Nanobody variants against a putative URI-domain endonuclease

The target was a putative endonuclease containing a URI domain, from Bacteroidota.

Target sequence: MYVVYAIKSTVANRIYVGFTSDLKRRMREHNSGKTKSTKGFMPWELIYTEEVETRVLARIREKYWKSGIGKEKLKSLISD

Starting nanobody, numbered sequentially: DVQLVESGGGLVQPGGSLRLSCAASGFFFSIKNFGWFRQAPGKEREFIGAINYLGDNTYYAVSEKGRFTISRDNSKNTLYLQMNSLRPEDTAVYYCAASSVHRNSYSSQGKYDYWGQGTLVTVSS

The two are predicted to dock like this:
Amino acid sequence: MYVVYAIKSTVANRIYVGFTSDLKRRMREHNSGKTKSTKGFMPWELIYTEEVETRVLARIREKYWKSGIGKEKLKSLISD
Amino acid sequence: DVQLVESGGGLVQPGGSLRLSCAASGFFFSIKNFGWFRQAPGKEREFIGAINYLGDNTYYAVSEKGRFTISRDNSKNTLYLQMNSLRPEDTAVYYCAASSVHRNSYSSQGKYDYWGQGTLVTVSS
Repeated sequence: MYVVYAIKSTVANRIYVGFTSDLKRRMREHNSGKTKSTKGFMPWELIYTEEVETRVLARIREKYWKSGIGKEKLKSLISD
Repeated sequence: DVQLVESGGGLVQPGGSLRLSCAASGFFFSIKNFGWFRQAPGKEREFIGAINYLGDNTYYAVSEKGRFTISRDNSKNTLYLQMNSLRPEDTAVYYCAASSVHRNSYSSQGKYDYWGQGTLVTVSS
């Protein structure tokens, strides 16, 4: 069981997308400077989650949300 | 199958208290934000408050300031709404809702993916 997630920087207009089997641990890593791609824009806020059964499905869904179209949809979901 | 089931509704006198429960199943409870909404007869559904997935931030409608408390127990997959100092205008069907979206639109019912069937609260003498 995997969680595909999106996080938004609180200090810049940046969205990061990933997937994990342990969301609590992964969020701590992002917000403690242990992830190179996200440490420059801490702190991060969780803005989207999606549960999938397999890693293959998680990678497919991650790829969608990382795309320009996916990121624009994420922005529309949180701006309401 | 995802289910949200509210319970604890009933008849209460003005000034009384009531605790509503929302039992959740069919998803990872610990990664969802939850909201409480209510709908009085003839009115649109209105936001009461929300609690984030960590349980460390709660958000309340301005009109409910100080009377209602939202909590969650991840070990029981249960969301709670404690209502105090109840008034006749609090009479409504109360709904819990769950969302995968974790941003500023906690009060927007369109941002919630799953809804319970509701529990009736009647505040009357």

All structures and binding outcomes here were computed, not measured.

1. The first trial put arginine in place of Phe28 in the binder's CDR1 and, in CDR3, methionine in place of Ser100, glutamine in place of His102 and histidine in place of Ser105. The starting design had no reliable placement on the target, so the original contacts were unknown. Bottom line on these substitutions: poorer predicted binding. The variant could not be placed either, leaving the result unexplained, and the starting design was kept.

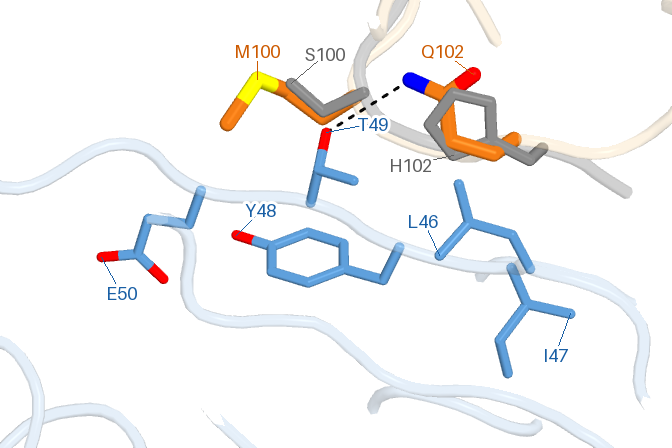
Methionine in place of Ser100 and glutamine in place of His102, with old side chains gray, new ones orange and target residues Leu46 to Glu50 blue. In every panel, a dashed line is a polar contact in that particular model; the text follows the consensus of the predictions, so the two can differ.

2. Asparagine went in place of Ser100 and isoleucine in place of His102, again with no known contacts beforehand. The binder bearing this pair was predicted to outperform the starting design and became the best design so far. Asn100 lay against target Tyr48 and Thr49, and Ile102 against target Leu46, Ile47 and Tyr48. Their backbones hydrogen-bonded to those of target Thr49 and Ile47, respectively. CDR3 probably paired with the edge of this strand, although neither substitution could be credited alone.

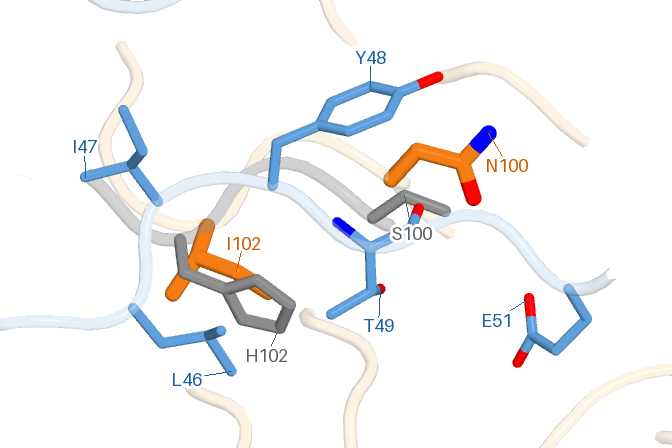
Asparagine in place of Ser100 and isoleucine in place of His102, with target Leu46 to Thr49.

3. In CDR3, threonine went in place of Ser105, which grazed target Asp80, and asparagine in place of Ser108, which had no lasting contact. With these substitutions, the binder was expected to bind better, and both were carried forward. Thr105 hydrogen-bonded to target Asp80, Asn108 made no consistent contact, and binder Val101 lost its packing against target Ile78. The new bond may have secured the target's C-terminus, but its effect was not isolated.

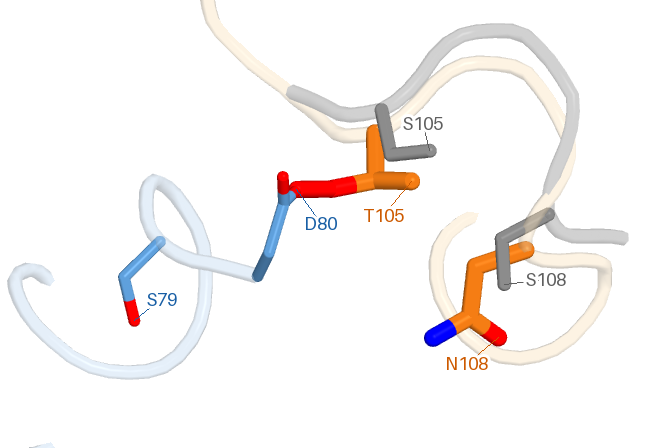
Threonine in place of Ser105 and asparagine in place of Ser108, with target Ser79 and Asp80.

4. CDR1 received tyrosine in place of Phe28 and valine in place of Ile31. Phe28 had touched target Met1, Val3 and Glu51, and Ile31 target Val3, Leu23 and Thr49, with their backbones bonding to Glu51 and Thr49, respectively. When the pair was modeled, the complex was destabilized, and neither was kept. No dependable binding mode emerged. An added hydroxyl or a shorter aliphatic side chain might have fitted the nonpolar patch around target Val3 less well.

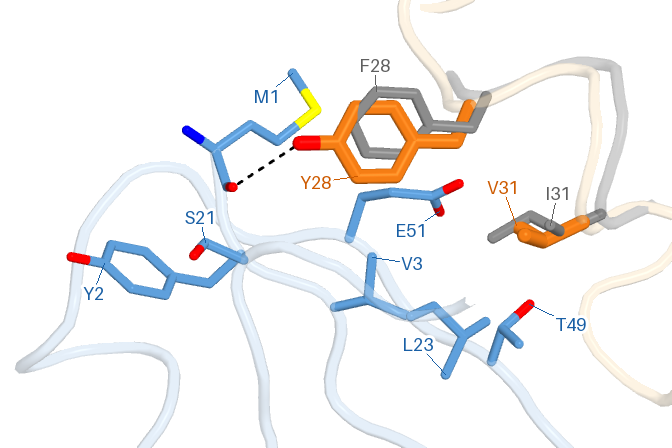
Tyrosine in place of Phe28 and valine in place of Ile31, with target Met1, Val3, Leu23, Thr49 and Glu51.

5. Histidine went back in place of binder Ile102, which had rested against target Leu46, Ile47 and Tyr48. Bottom line on histidine: poorer predicted binding, so isoleucine stayed. His102 preserved those contacts and added packing and a hydrogen bond to target Thr49, while binder Ile31 reached target Glu51. However, binder Lys32 lost its hydrogen bonds to Thr49, and binder Val101 left Tyr48. In this background, those losses may have outweighed the gains.

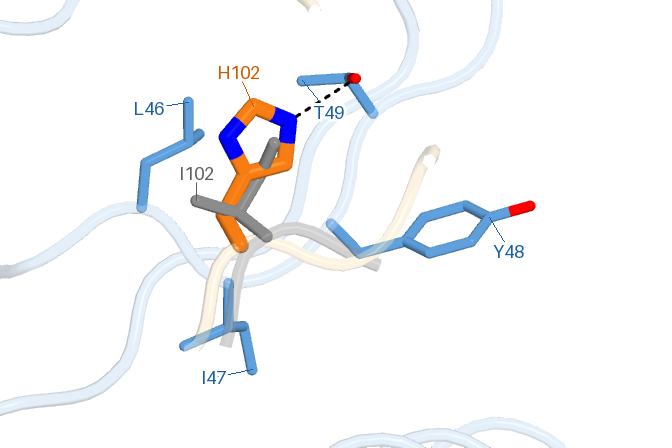
Histidine in place of Ile102, with target Leu46 to Thr49.

6. Serine went back in place of binder Asn100, which had contacted target Tyr48 and Thr49. The binder bearing serine was predicted to underperform the best design so far and was set aside. Ser100 retained the backbone bond to target Thr49 but packed only against Tyr48. Binder Phe28, Lys32 and Val101 also lost contacts, while Ile31 and Asn108 gained some. The smaller side chain perhaps supported this arrangement of the loops less well.

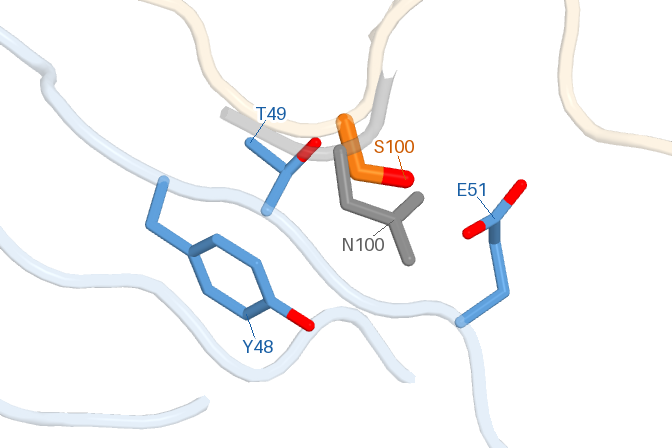
Serine in place of Asn100, with target Tyr48, Thr49 and Glu51.

7. Histidine was tried in place of the same Asn100, beside target Tyr48 and Thr49. With this substitution, the binder was expected to bind worse, and asparagine remained. His100 kept the backbone pairing and added a hydrogen bond to the backbone of target Thr49, but no longer packed against that residue. Binder Ile102 also lost contact with target Tyr48. The ring may have been awkward to accommodate along the strand.

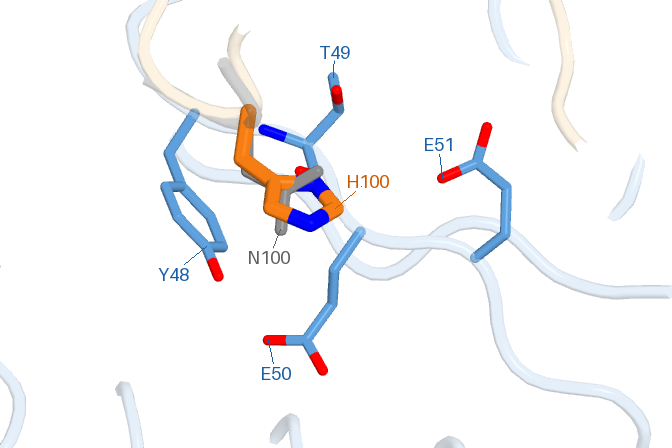
Histidine in place of Asn100, with target Tyr48 to Glu51.

8. Lysine went in place of Phe27, a CDR1 residue that only brushed target Glu51. When lysine was modeled, the complex was strongly destabilized, and phenylalanine was retained. The variant had no trustworthy placement, so contacts could not explain the drop. The aromatic ring possibly helped shape CDR1 in a way that a flexible, charged chain could not.

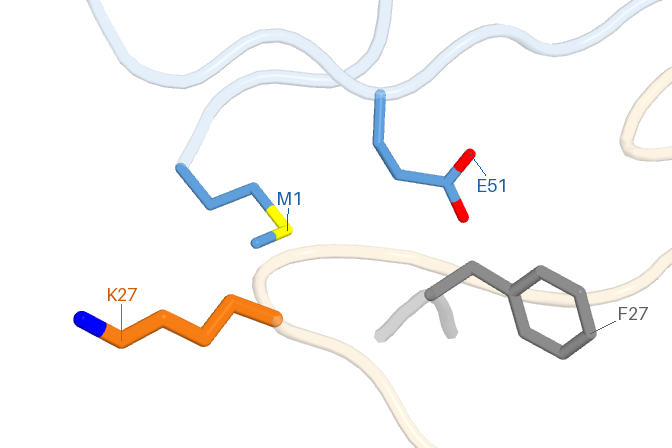
Lysine in place of Phe27, laid onto the earlier design's pose, with target Met1 and Glu51.

9. This trial put isoleucine in place of Phe28, threonine in place of Ile31, tryptophan in place of Tyr53 in CDR2 and arginine in place of Thr105. The first two had covered the patch around target Val3, Tyr53 had touched target Leu46, and Thr105 had bonded to target Asp80. Bottom line on the set: poorer predicted binding, and it was dropped. Both CDR1 positions lost target Val3, and Ile28 lacked the backbone bond to target Glu51, though Thr31 hydrogen-bonded to that residue. Trp53 added target Leu23, and Arg105 merely lay against Asp80. Reduced nonpolar coverage was one possible cause among several.

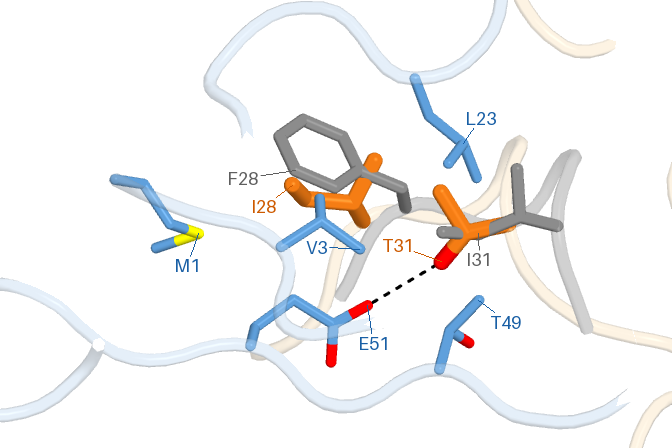
Isoleucine in place of Phe28 and threonine in place of Ile31, with target Met1, Val3, Leu23, Thr49 and Glu51.

10. Tyrosine went in place of Arg103 in CDR3, which had lain against target Glu45 and Ile47 and formed a salt bridge with Glu45. The binder bearing tyrosine underperformed the best design so far in the prediction and was not kept. Tyr103 lost the salt bridge but held both neighbors, reached target Ile78 and made a backbone bond with Ile47. Binder Lys32 lost its bond to the backbone of target Thr49. The contacts gave no clear explanation, though the rigid ring may have strained the loop.

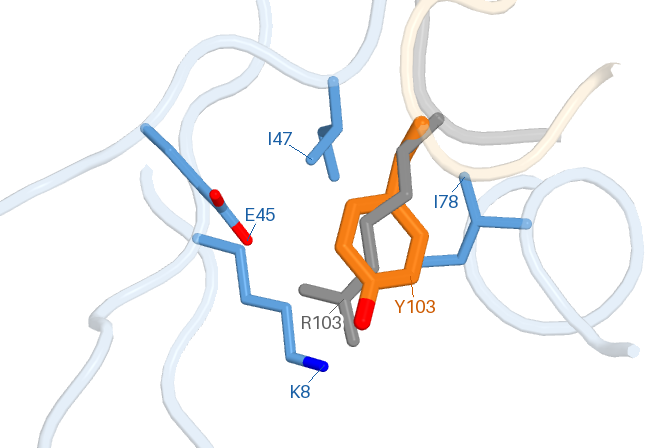
Tyrosine in place of Arg103, with target Glu45, Ile47 and Ile78.

11. Serine was tried in place of the same Arg103, the salt-bridge partner of target Glu45. When serine was modeled, the complex was stabilized, and this became the best design so far. Ser103 gave up target Glu45 and Ile47 and, together with binder Val101, settled against Ile78 in a target helix. Binder Ile102 lost target Tyr48. The salt bridge appeared dispensable, and a small side chain probably let CDR3 approach the helix more comfortably.

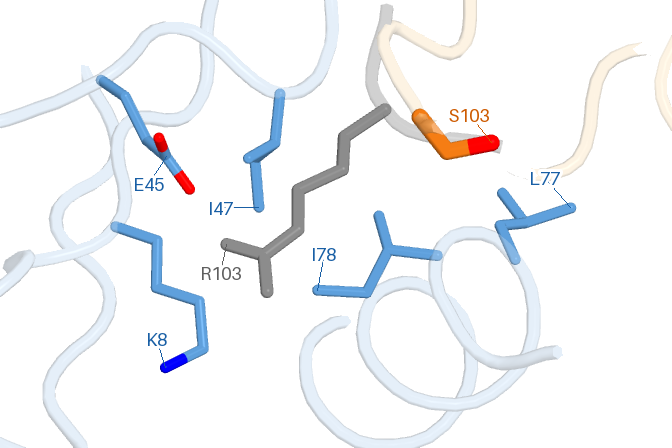
Serine in place of Arg103, with target Glu45, Ile47, Leu77 and Ile78.

12. The binder received isoleucine in place of Phe28, alanine in place of Asn33, serine in place of Asn100 and histidine in place of Ile102. Phe28 had touched target Met1, Val3 and Glu51, Asn33 in CDR1 had no regular partner, and the CDR3 pair had lined target Leu46 to Thr49. With these substitutions, the binder was expected to bind better, and all were carried forward. Ile28 held only target Glu51, and Ala33 made no lasting contact. Ser100 and His102 preserved the backbone pairing, with His102 also touching target Tyr48 and hydrogen-bonding to Thr49. Binder Tyr53 and Leu54 gained target Leu23 and Lys24, respectively, while binder Lys32 lost its bonds to target Thr49 and Glu51. Ser100 and His102 had each been unfavorable alone, so their effects probably depended on the surrounding sequence.

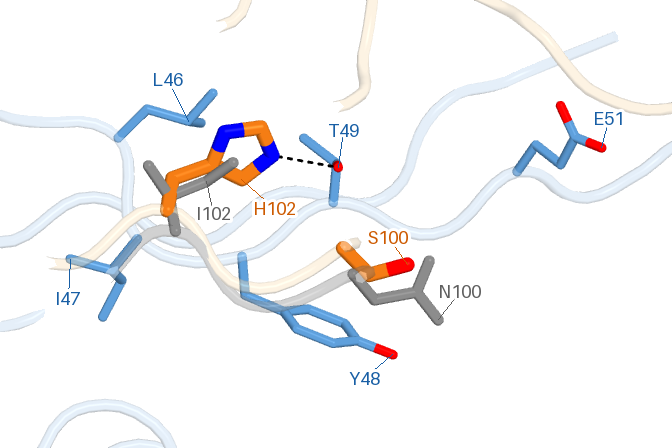
Serine in place of Asn100 and histidine in place of Ile102, with target Leu46 to Thr49.

13. Valine went in place of Ile31, isoleucine in place of Tyr53, glycine in place of Ser100 and isoleucine in place of Ser103. On the target, the first had touched Val3, Leu23 and Thr49, the second Leu23 and Leu46, the third Tyr48 and Thr49, and the fourth Ile78. The binder bearing this set was predicted to fall far below the best design so far and was discarded. It could not be placed reliably. Lost packing or a looser CDR3 was plausible, but no single substitution could be blamed.

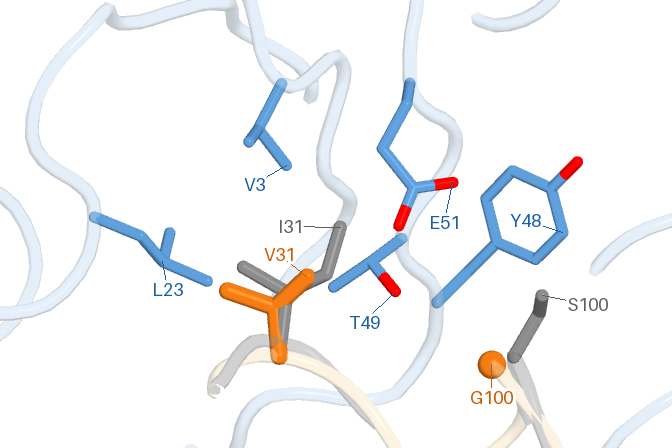
Valine in place of Ile31 and glycine in place of Ser100, with target Val3, Leu23, Tyr48 and Thr49.

14. Aspartate went in place of Leu54 in CDR2, which had leaned on target Lys24, and arginine in place of Thr105, which by then rested against target Asp80. Bottom line on this pair: much poorer predicted binding, so neither was kept. Asp54 scarcely reached target Lys24, whereas Arg105 formed a salt bridge with Asp80. Complementary charges may not have repaid the lost leucine packing and the cost of stripping water from charged groups.

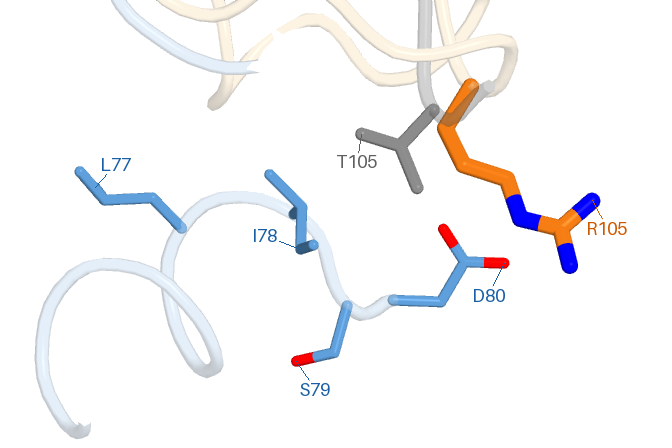
Arginine in place of Thr105, with target Leu77 to Asp80.

15. Glutamine went in place of Gly26 in CDR1, which had skimmed target Glu51, and histidine in place of Tyr53, which had covered target Leu23 and Leu46. When these were modeled, the complex was greatly destabilized, and both were dropped. No convincing binding mode remained. Histidine may have covered the leucines poorly, or CDR1 may have needed glycine's backbone freedom.

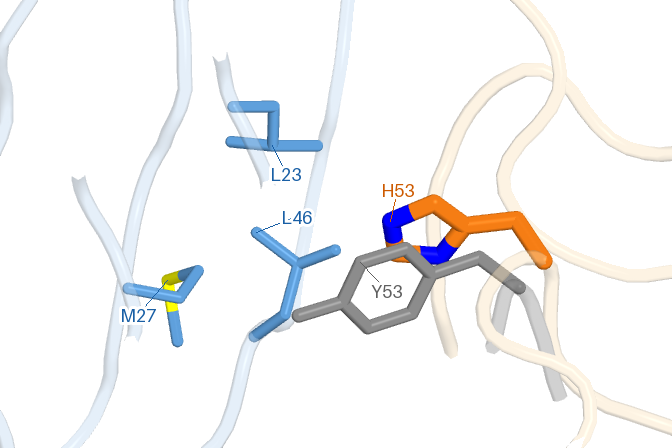
Histidine in place of Tyr53, laid onto the earlier design's pose, with target Leu23, Met27 and Leu46.

16. Methionine went in place of Phe34, a CDR1 residue with no persistent target contact. With this substitution, the binder was expected to bind better, and it was kept. Met34 had no regular target partner either, so contacts did not explain the gain. A more flexible nonpolar side chain may have adjusted the packing beneath the loops.

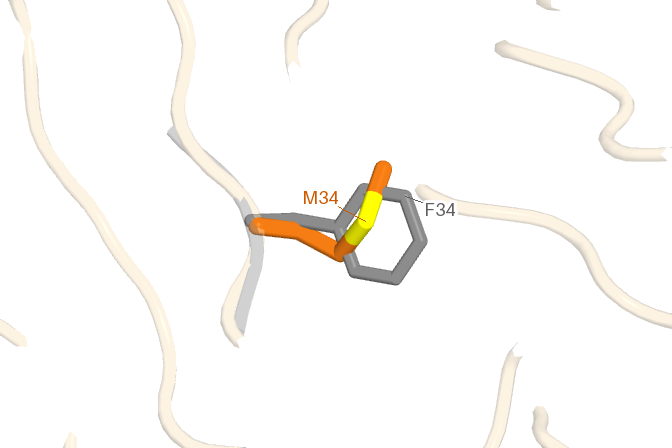
Methionine in place of Phe34, with no target residue near enough to be drawn.

The best design overall came from trial 16: DVQLVESGGGLVQPGGSLRLSCAASGFIFSIKAMGWFRQAPGKEREFIGAINYLGDNTYYAVSEKGRFTISRDNSKNTLYLQMNSLRPEDTAVYYCAASSVHSNTYSNQGKYDYWGQGTLVTVSS

It differed from the start by Ile28, Ala33, Met34, Ser103, Thr105 and Asn108, and was predicted to bind far better, with a confidently modeled interface.

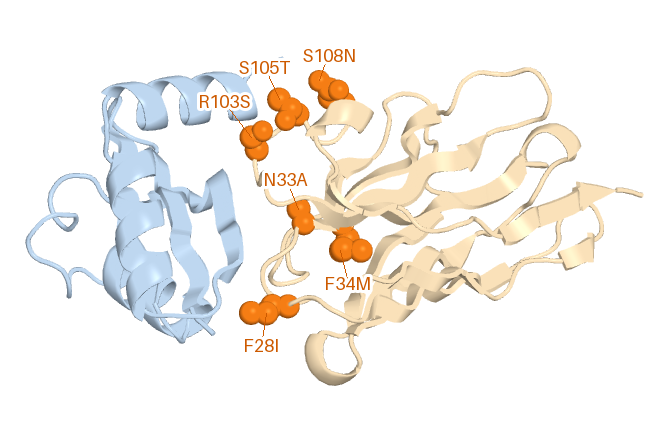
The whole final complex, with the target pale blue, the binder pale orange and side chains that differ from the start as orange spheres.

The predictions favored a CDR3 whose backbone paired with target Thr49 and Ile47 through binder positions 100 and 102. Asparagine and isoleucine suited these positions in one background, while serine and histidine served in the final one. Nearby, they favored a small serine at binder position 103 over arginine or tyrosine. Binder Val101, Ser103 and Thr105 covered target Leu77 to Asp80, and binder Lys111 hydrogen-bonded to the backbone of Leu77.

In the other loops, the favored design kept nonpolar Ile31 against target Val3 and Leu23, aromatic Tyr53 across target Leu23 and Leu46, and Leu54 against target Lys24. Binder position 28 could bond to target Glu51 through its backbone with either phenylalanine or isoleucine, and methionine was preferred to phenylalanine at 34.

The predictions argued against lysine at binder position 27 and histidine at 100. Smaller residues at 31, replacements for Tyr53, aspartate at 54 and arginine at 105 appeared only in unfavorable combinations, so the case against each was less certain. An added hydrogen bond or salt bridge did not by itself ensure better predicted binding.